Q: The target is a bacterial cupin type-2 domain-containing protein.

Target sequence: MSKPILNLDEVELAPMGFPVPDAQAARFGASFGQIGTVVGAQKLGYNLTVVPAGKRAFPLHNHRVNEEMFFILEGRGEVRIGTQTHPIRRGDVIACPPGGVDTAHQIINTGDSDLRYLAVSTKMSPEICDYPDSGKFGVMAIAPGADGKPDIFRYVSRPGTSLDYWDGE

Starting nanobody, numbered sequentially: QVQLVESGGGLVQPGRSLRLSCAASGYISDDVPMAWYRQAPGKQRELVASIMGDDYTYYADSVKGRFTISRDNGKNTVYLQMNSLKPEDTAVYYCNVFFPEYWGQGTQVTVSS

Structure prediction before any mutation:
Amino acid sequence: MSKPILNLDEVELAPMGFPVPDAQAARFGASFGQIGTVVGAQKLGYNLTVVPAGKRAFPLHNHRVNEEMFFILEGRGEVRIGTQTHPIRRGDVIACPPGGVDTAHQIINTGDSDLRYLAVSTKMSPEICDYPDSGKFGVMAIAPGADGKPDIFRYVSRPGTSLDYWDGE
Amino acid sequence: QVQLVESGGGLVQPGRSLRLSCAASGYISDDVPMAWYRQAPGKQRELVASIMGDDYTYYADSVKGRFTISRDNGKNTVYLQMNSLKPEDTAVYYCNVFFPEYWGQGTQVTVSS
Repeated sequence: MSKPILNLDEVELAPMGFPVPDAQAARFGASFGQIGTVVGAQKLGYNLTVVPAGKRAFPLHNHRVNEEMFFILEGRGEVRIGTQTHPIRRGDVIACPPGGVDTAHQIINTGDSDLRYLAVSTKMSPEICDYPDSGKFGVMAIAPGADGKPDIFRYVSRPGTSLDYWDGE
Repeated sequence: QVQLVESGGGLVQPGRSLRLSCAASGYISDDVPMAWYRQAPGKQRELVASIMGDDYTYYADSVKGRFTISRDNGKNTVYLQMNSLKPEDTAVYYCNVFFPEYWGQGTQVTVSS
């Protein structure tokens, strides 16, 4: 049905559909445009991300399962990778392989105009992310539910809330 | 695949209220962000409201104080209560799951005398 070709000029952008509290809104914000689902991608997710000056789309995070790649299309800024920070500009390709907190990444628009990039990822489930700046982790899974319709599970917490395996058993 | 089905749209006079519903085909845990967007003809799609967890909500300035997003986890349903509707609220309203990304087909809301 869909054509397997989409020009980036045709991508419809919309703000990201999760709440950003007022306290965070000065530092976080982005517009997001679907590409992969529009062109029929199956194992890869890819989108156009546009980050206004002074902002970032997501907290610093790593993926324990999925791999990401970013291709900087326009603008300049920085990427945090683990504990290091690197300048980035148009034409840079950034690898974000699966791993622990030393592989965590965050793209930051430190320029004075929009930072535009192509984001590509694998789409494996389940997934575990760590968020080193806040000491959190998150899990997400899509699994068959009632009548085979998928359930979406997501949970974010801190390590200090773990229970004994036998608690309540 | 997750299916999102919007309902509750229609034609109403300015100042009246509508309640939109978005029913998901399966269970969606509270930590999964869900949102309402709208798109008027010739305009970009705009984020109207979003909800994550028990108390994290966002509202666009144009709807703050008039619209309320809420969720009924027992029914896998997200609602948008729209009070004091204005002609500027006329649009197709879309339900969205942010990650993984799913969209509904949309429901038309028309505010006109």

A: All structures and binding effects here are computed predictions rather than measurements.

Q: Are Y to F at position 27 and F to Y at position 98 worth keeping in the binder?

A: No, predicted binding falls sharply. Binder Y27 hydrogen-bonds through its backbone to target D151 and I152, while F98 rests against target M16, G17, F18 and F58. A hydroxyl may suit that greasy patch poorly, but the mutant has no reliable pose to confirm this.

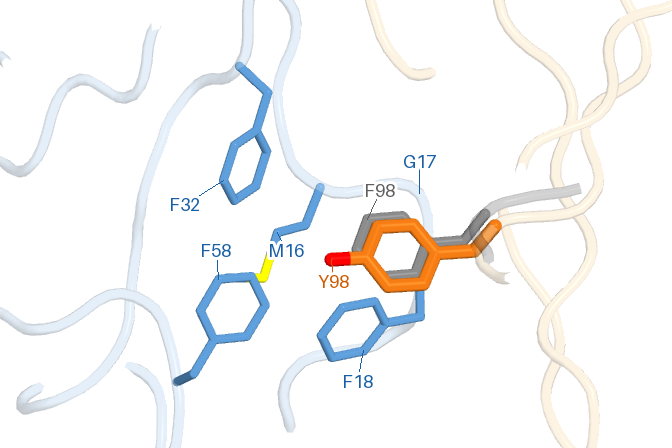
F to Y at position 98 near target M16, F18 and F58, with the old side chain gray, the new orange and target residues blue. These views use one predicted model apiece and draw its polar contacts as dashes; the discussion ignores those that don't recur across predictions.

Q: Which way does binding move with D to K at position 31, M to L at 52, Y to G at 58 and P to S at 100?

A: Far downward, the prediction says, with no dependable placement. Binder M52 and Y58 normally meet target P19, and P100 meets target I142 and I152. Glycine and serine may sacrifice that nonpolar contact.

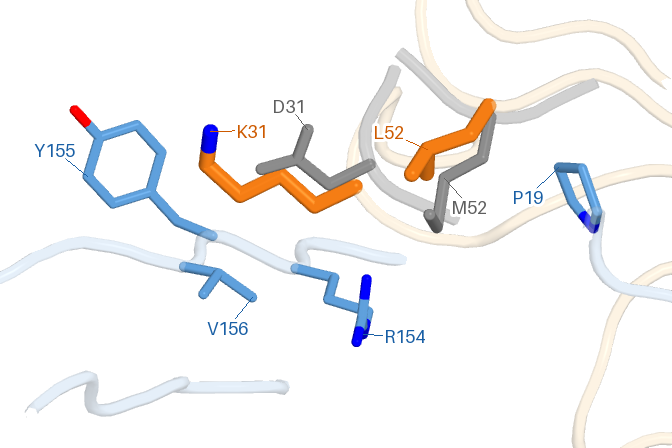
D to K at position 31 and M to L at 52, overlaid on the baseline pose near target P19 and R154.

Q: Should I worry about Y to Q at position 27, D to E at 31, N to L at 96 and F to V at 99?

A: Yes, binding is predicted to worsen greatly. The original residues touch target D151, R154, G17 (faintly) and M140, respectively. The mutant's placement is uncertain, so contacts cannot identify a culprit.

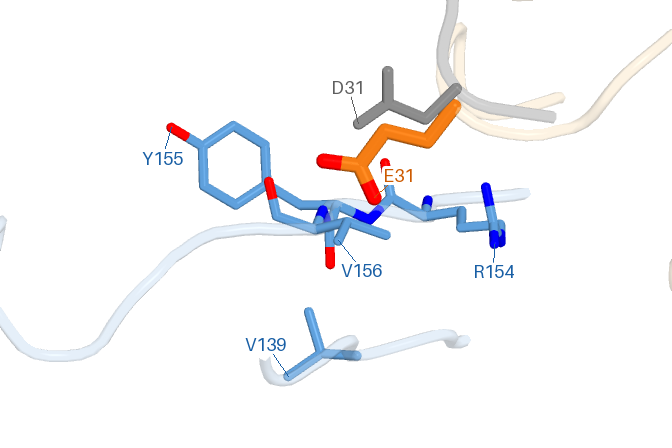
D to E at position 31, overlaid on the baseline pose near target R154 and V156.

Q: Would F to Y at position 99 and E to M at 101 be worth adopting?

A: Yes, predicted binding improves, and this becomes the baseline. Position 99 still meets target M140, and 101 still meets target Q34. Shedding a charge at the interface may help, though the unchanged partners leave the gain unexplained.

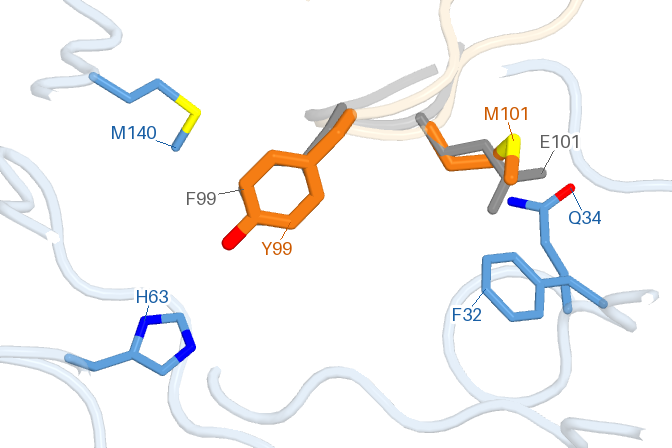
F to Y at position 99 and E to M at 101, with target Q34 and M140.

Q: Suppose the baseline acquires P to R at position 33 and Y to V at 102. Where does binding go?

A: Steeply down in the prediction, with no trustworthy pose. Binder P33 lies against target F18, and Y102 against target I152. A long, charged arginine may fit badly beside that phenyl ring.

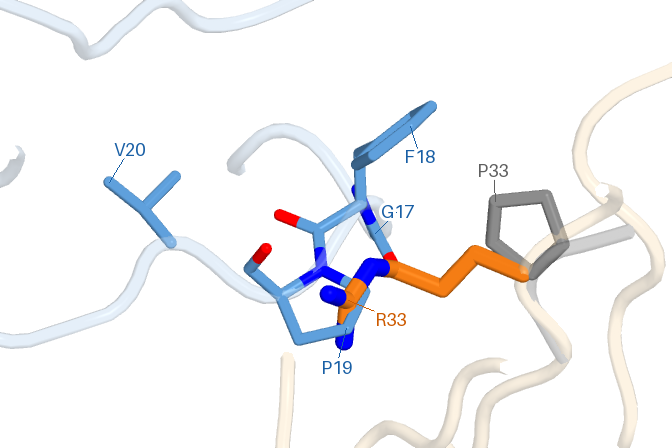
P to R at position 33, overlaid on the baseline pose near target F18 and P19.

Q: Could G to Y at position 26, Y to L at 27, S to D at 50 and Y to N at 56 wreck binding?

A: Yes, a large loss is expected, and the pose is unresolved. Binder G26 and Y27 border target D151, S50 hydrogen-bonds to target G17's backbone, and Y56 covers target P21. Either region could be disturbed.

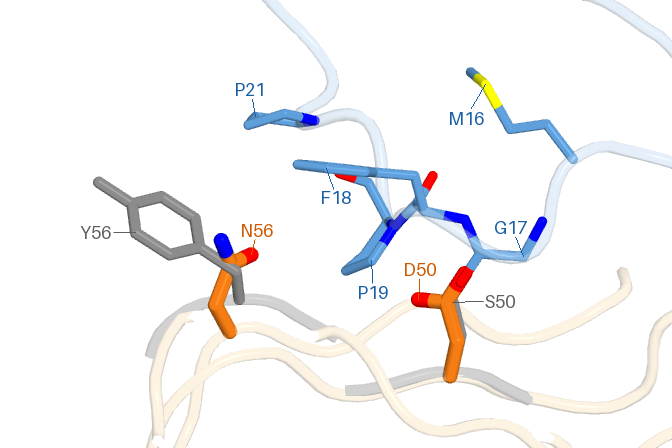
S to D at position 50 and Y to N at 56, overlaid on the baseline pose near target G17 and P21.

Q: Is a mutant with P to V at position 33, Y to F at 56, T to Y at 57 and Y to V at 102 worth keeping?

A: No, modelled binding declines. Binder V33 retains target F18, but positions 56 and 102 lose target P21 and I152, and M52 leaves target P19. New contacts with target A14 and P15 apparently fail to compensate.

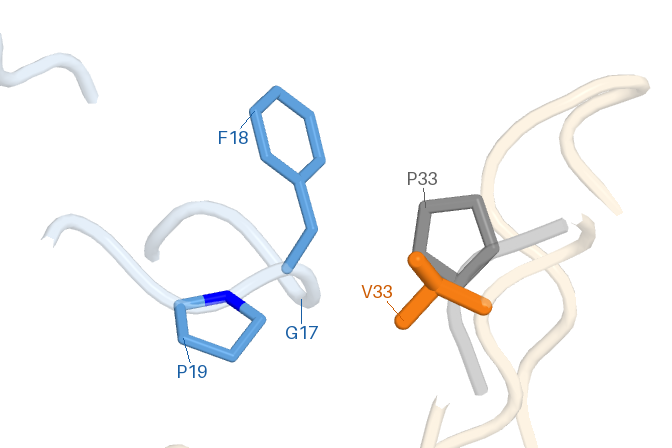
P to V at position 33, with target G17, F18 and P19.

Q: Where would M to L at position 52, F to N at 98, P to L at 100 and M to E at 101 take binding?

A: Downward, by prediction. Binder N98 leaves the hydrophobic patch that F98 occupies, and L52 loses target P19. Binder L100 reaches target M16 and F32 instead, but gives up proline's contacts with target I142 and I152.

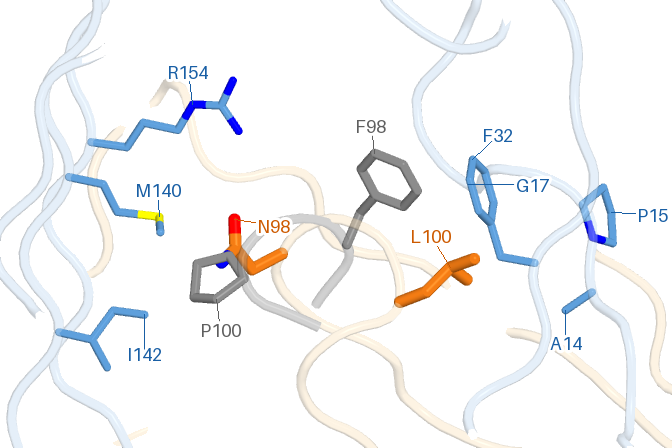
P to L at position 100 and F to N at 98 near target F32 and I142, with the baseline overlaid on the new pose.

Q: Should D to Q at position 31 and Y to N at 102 concern me?

A: No, they are predicted to enhance binding, and both join the baseline. Binder Q31 keeps its backbone hydrogen bond to target R154, while N102 has no stable contact. Binder S29 and P33 gain packing against target R154 and P19, perhaps outweighing lost contacts with target V156 and I152.

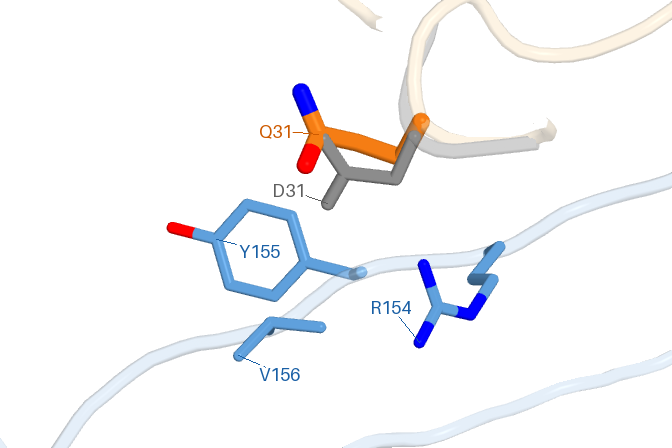
D to Q at position 31, with target R154, Y155 and V156.

Q: Which direction does binding take with S to I at position 29 and Y to V at 56?

A: Sharply downward in the model, without a convincing pose. Binder S29 hydrogen-bonds along target I152 to R154, where isoleucine may be too bulky. Valine also removes the ring covering target P19 and P21.

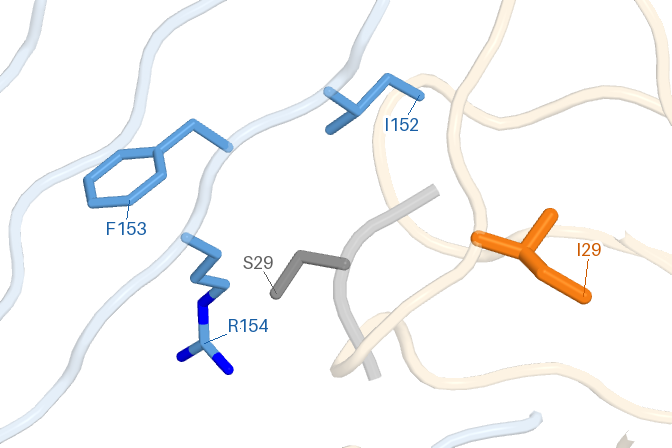
S to I at position 29, overlaid on the baseline pose near target I152, F153 and R154.

Q: Would you keep I to L at position 51, F to E at 98, Y to M at 99 and P to F at 100?

A: No, computed binding weakens. Binder E98 forms a salt bridge with target R154 but loses target M16, F32 and F58, and F100 only grazes target I142. The charge pair seems a poor trade for hydrophobic burial.

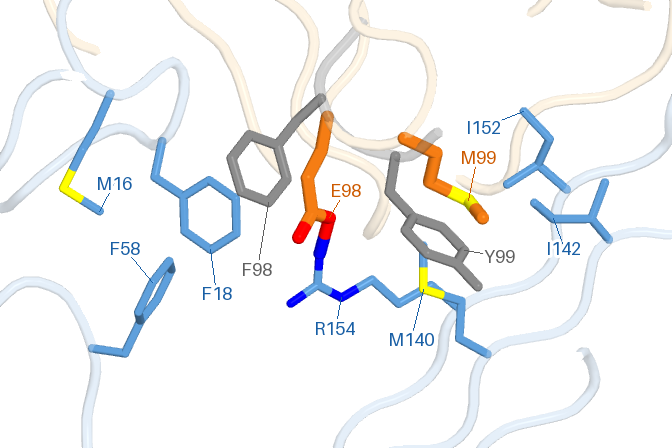
F to E at position 98 and Y to M at 99, with target F18, M140 and R154.

Q: What if the baseline takes I to L at position 28, Y to F at both 56 and 58, and F to R at 98?

A: Predicted binding drops steeply, and no clear pose emerges. Binder I28 contacts target I152, and both tyrosines contact target P19. Those substitutions are conservative, so arginine in F98's oily patch is the likelier, though unproven, cause.

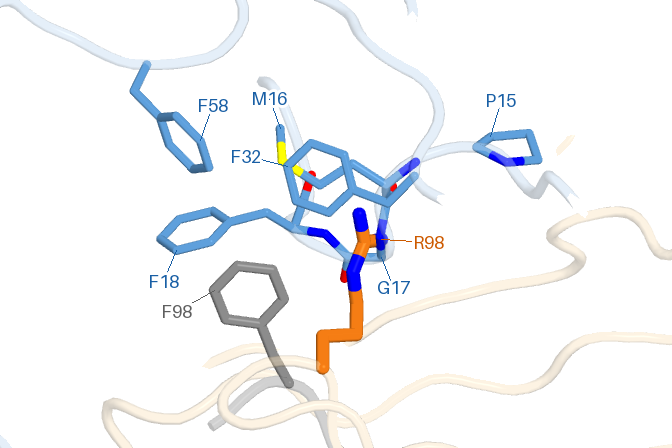
F to R at position 98, overlaid on the baseline pose near target M16, F18, F32 and F58.

Q: I'm worried about M to I at position 52 and Y to F at 99. Should I be?

A: Yes, binding is predicted to worsen. Binder F99 adds target F18 and R154, but positions 52 and 33 lose target P19, and Y56 loses target P21. A looser hold on that loop may be responsible.

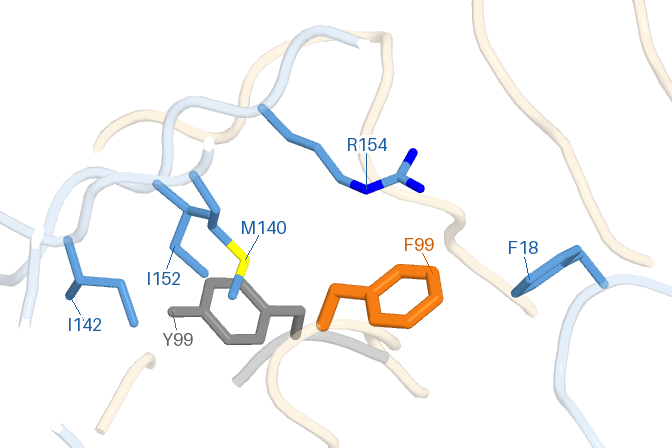
Y to F at position 99, with target F18, M140 and R154.

Q: Are Y to Q at position 27, S to I at 29, F to L at 98 and Y to F at 99 worth adopting?

A: No, expected binding is far weaker, with no credible placement. Binder Y27 and S29 pair with the target strand around I152, while F98 and Y99 meet target F18 and M140, respectively. Both regions may suffer together.

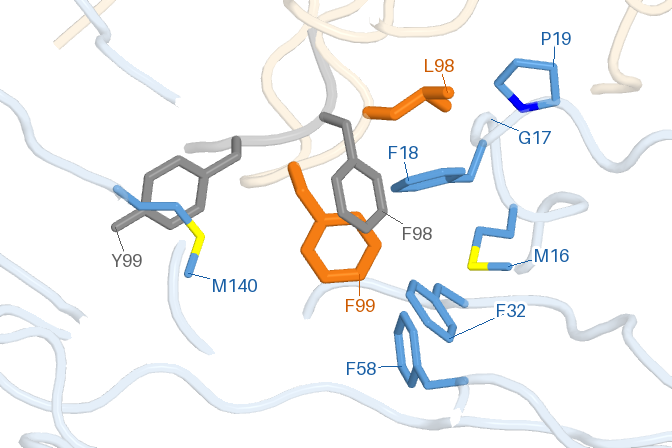
Y to F at position 99 and F to L at 98, overlaid on the baseline pose near target F18 and M140.

Q: How does binding move with D to S at position 30, M to R at 34, D to E at 54 and Y to L at 99?

A: Upward in the prediction, making this the baseline. Binder L99 trades target M140 for F18 and R154, S29 gains a hydrogen bond to target I152, and W103 reaches target A14. The other substituted residues make no lasting contact, but could contribute indirectly.

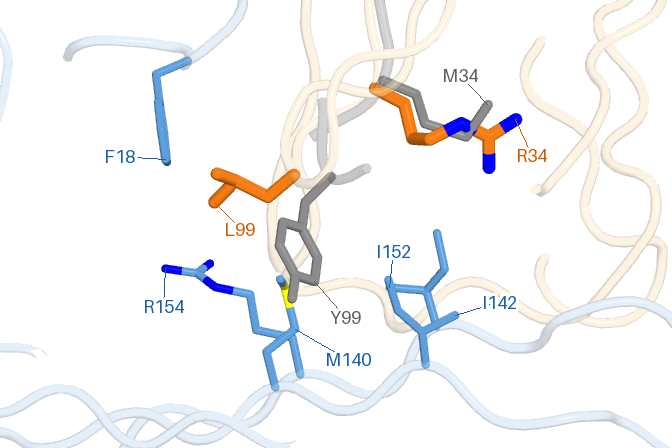
Y to L at position 99 and M to R at 34, with target F18, M140 and R154.

Q: Might I to F at position 51 and Y to D at 58 damage binding?

A: Yes, the predicted loss is large. Binder Y58's contact with target P19 gives way to an aspartate near target D22, suggesting repulsion. The pose shifts, and binder I28 and S29 lose some strand contacts.

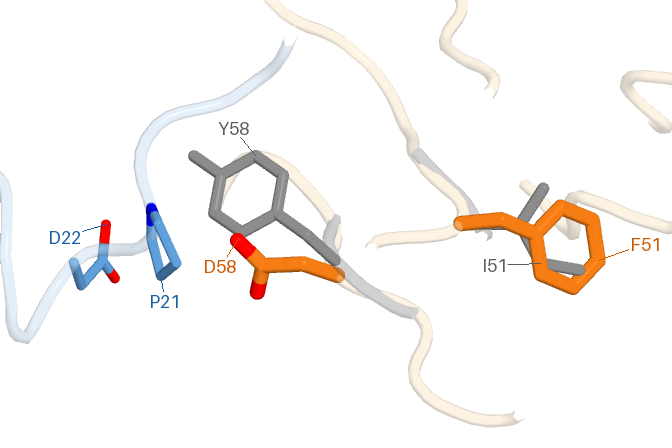
Y to D at position 58 and I to F at 51 near target P21 and D22, with the baseline overlaid on the new pose.

Q: Do G to I at position 26 and V to D at 32 merit keeping?

A: No, modelled binding declines greatly. Binder V32 leans on target R154, yet aspartate makes no stable contact despite its complementary charge, and neither does binder I26. The binder shifts, and its Y27 loses target D151.

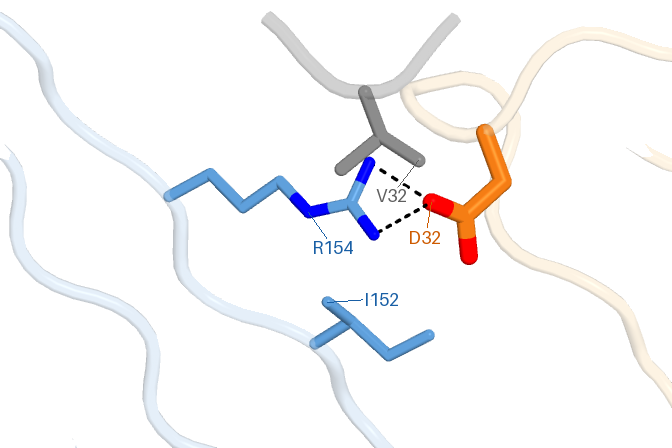
V to D at position 32, with target I152 and R154.

Q: Which design comes out best overall?

A: The baseline carrying S30, Q31, R34, E54, L99, M101 and N102. Its predicted binding is far better than the start's, with moderate confidence in the interface.

Its sequence: QVQLVESGGGLVQPGRSLRLSCAASGYISSQVPRAWYRQAPGKQRELVASIMGEDYTYYADSVKGRFTISRDNGKNTVYLQMNSLKPEDTAVYYCNVFLPMNWGQGTQVTVSS

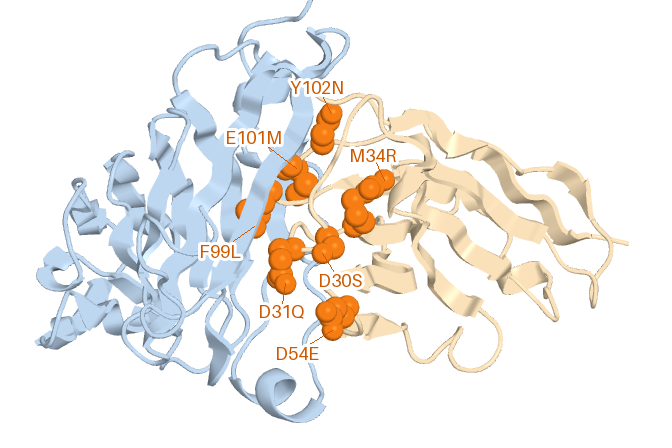
The final complex, target pale blue and binder pale orange, with side chains that differ from the start as orange spheres.

Q: What does this target want from a binder?

A: The predictions favor backbone hydrogen bonds from binder positions 27, 29 and 31 to the target's D151 to R154 strand, with tyrosine at 27, a small serine at 29 and nonpolar I28, V32 and P100 alongside. They also favor phenylalanine at 98 against target M16, F18, F32 and F58, and uncharged side chains at 99 and 101. Along the target's P15 to P21 loop, binder P33, M52, Y56 and Y58 supply nonpolar surface, while Y37 and S50 supply hydrogen bonds.

They disfavor polar or charged residues at 98, aspartate at 32 or 58, and reduced coverage of the target's prolines. Since every mutant combines substitutions, these individual preferences remain inferences.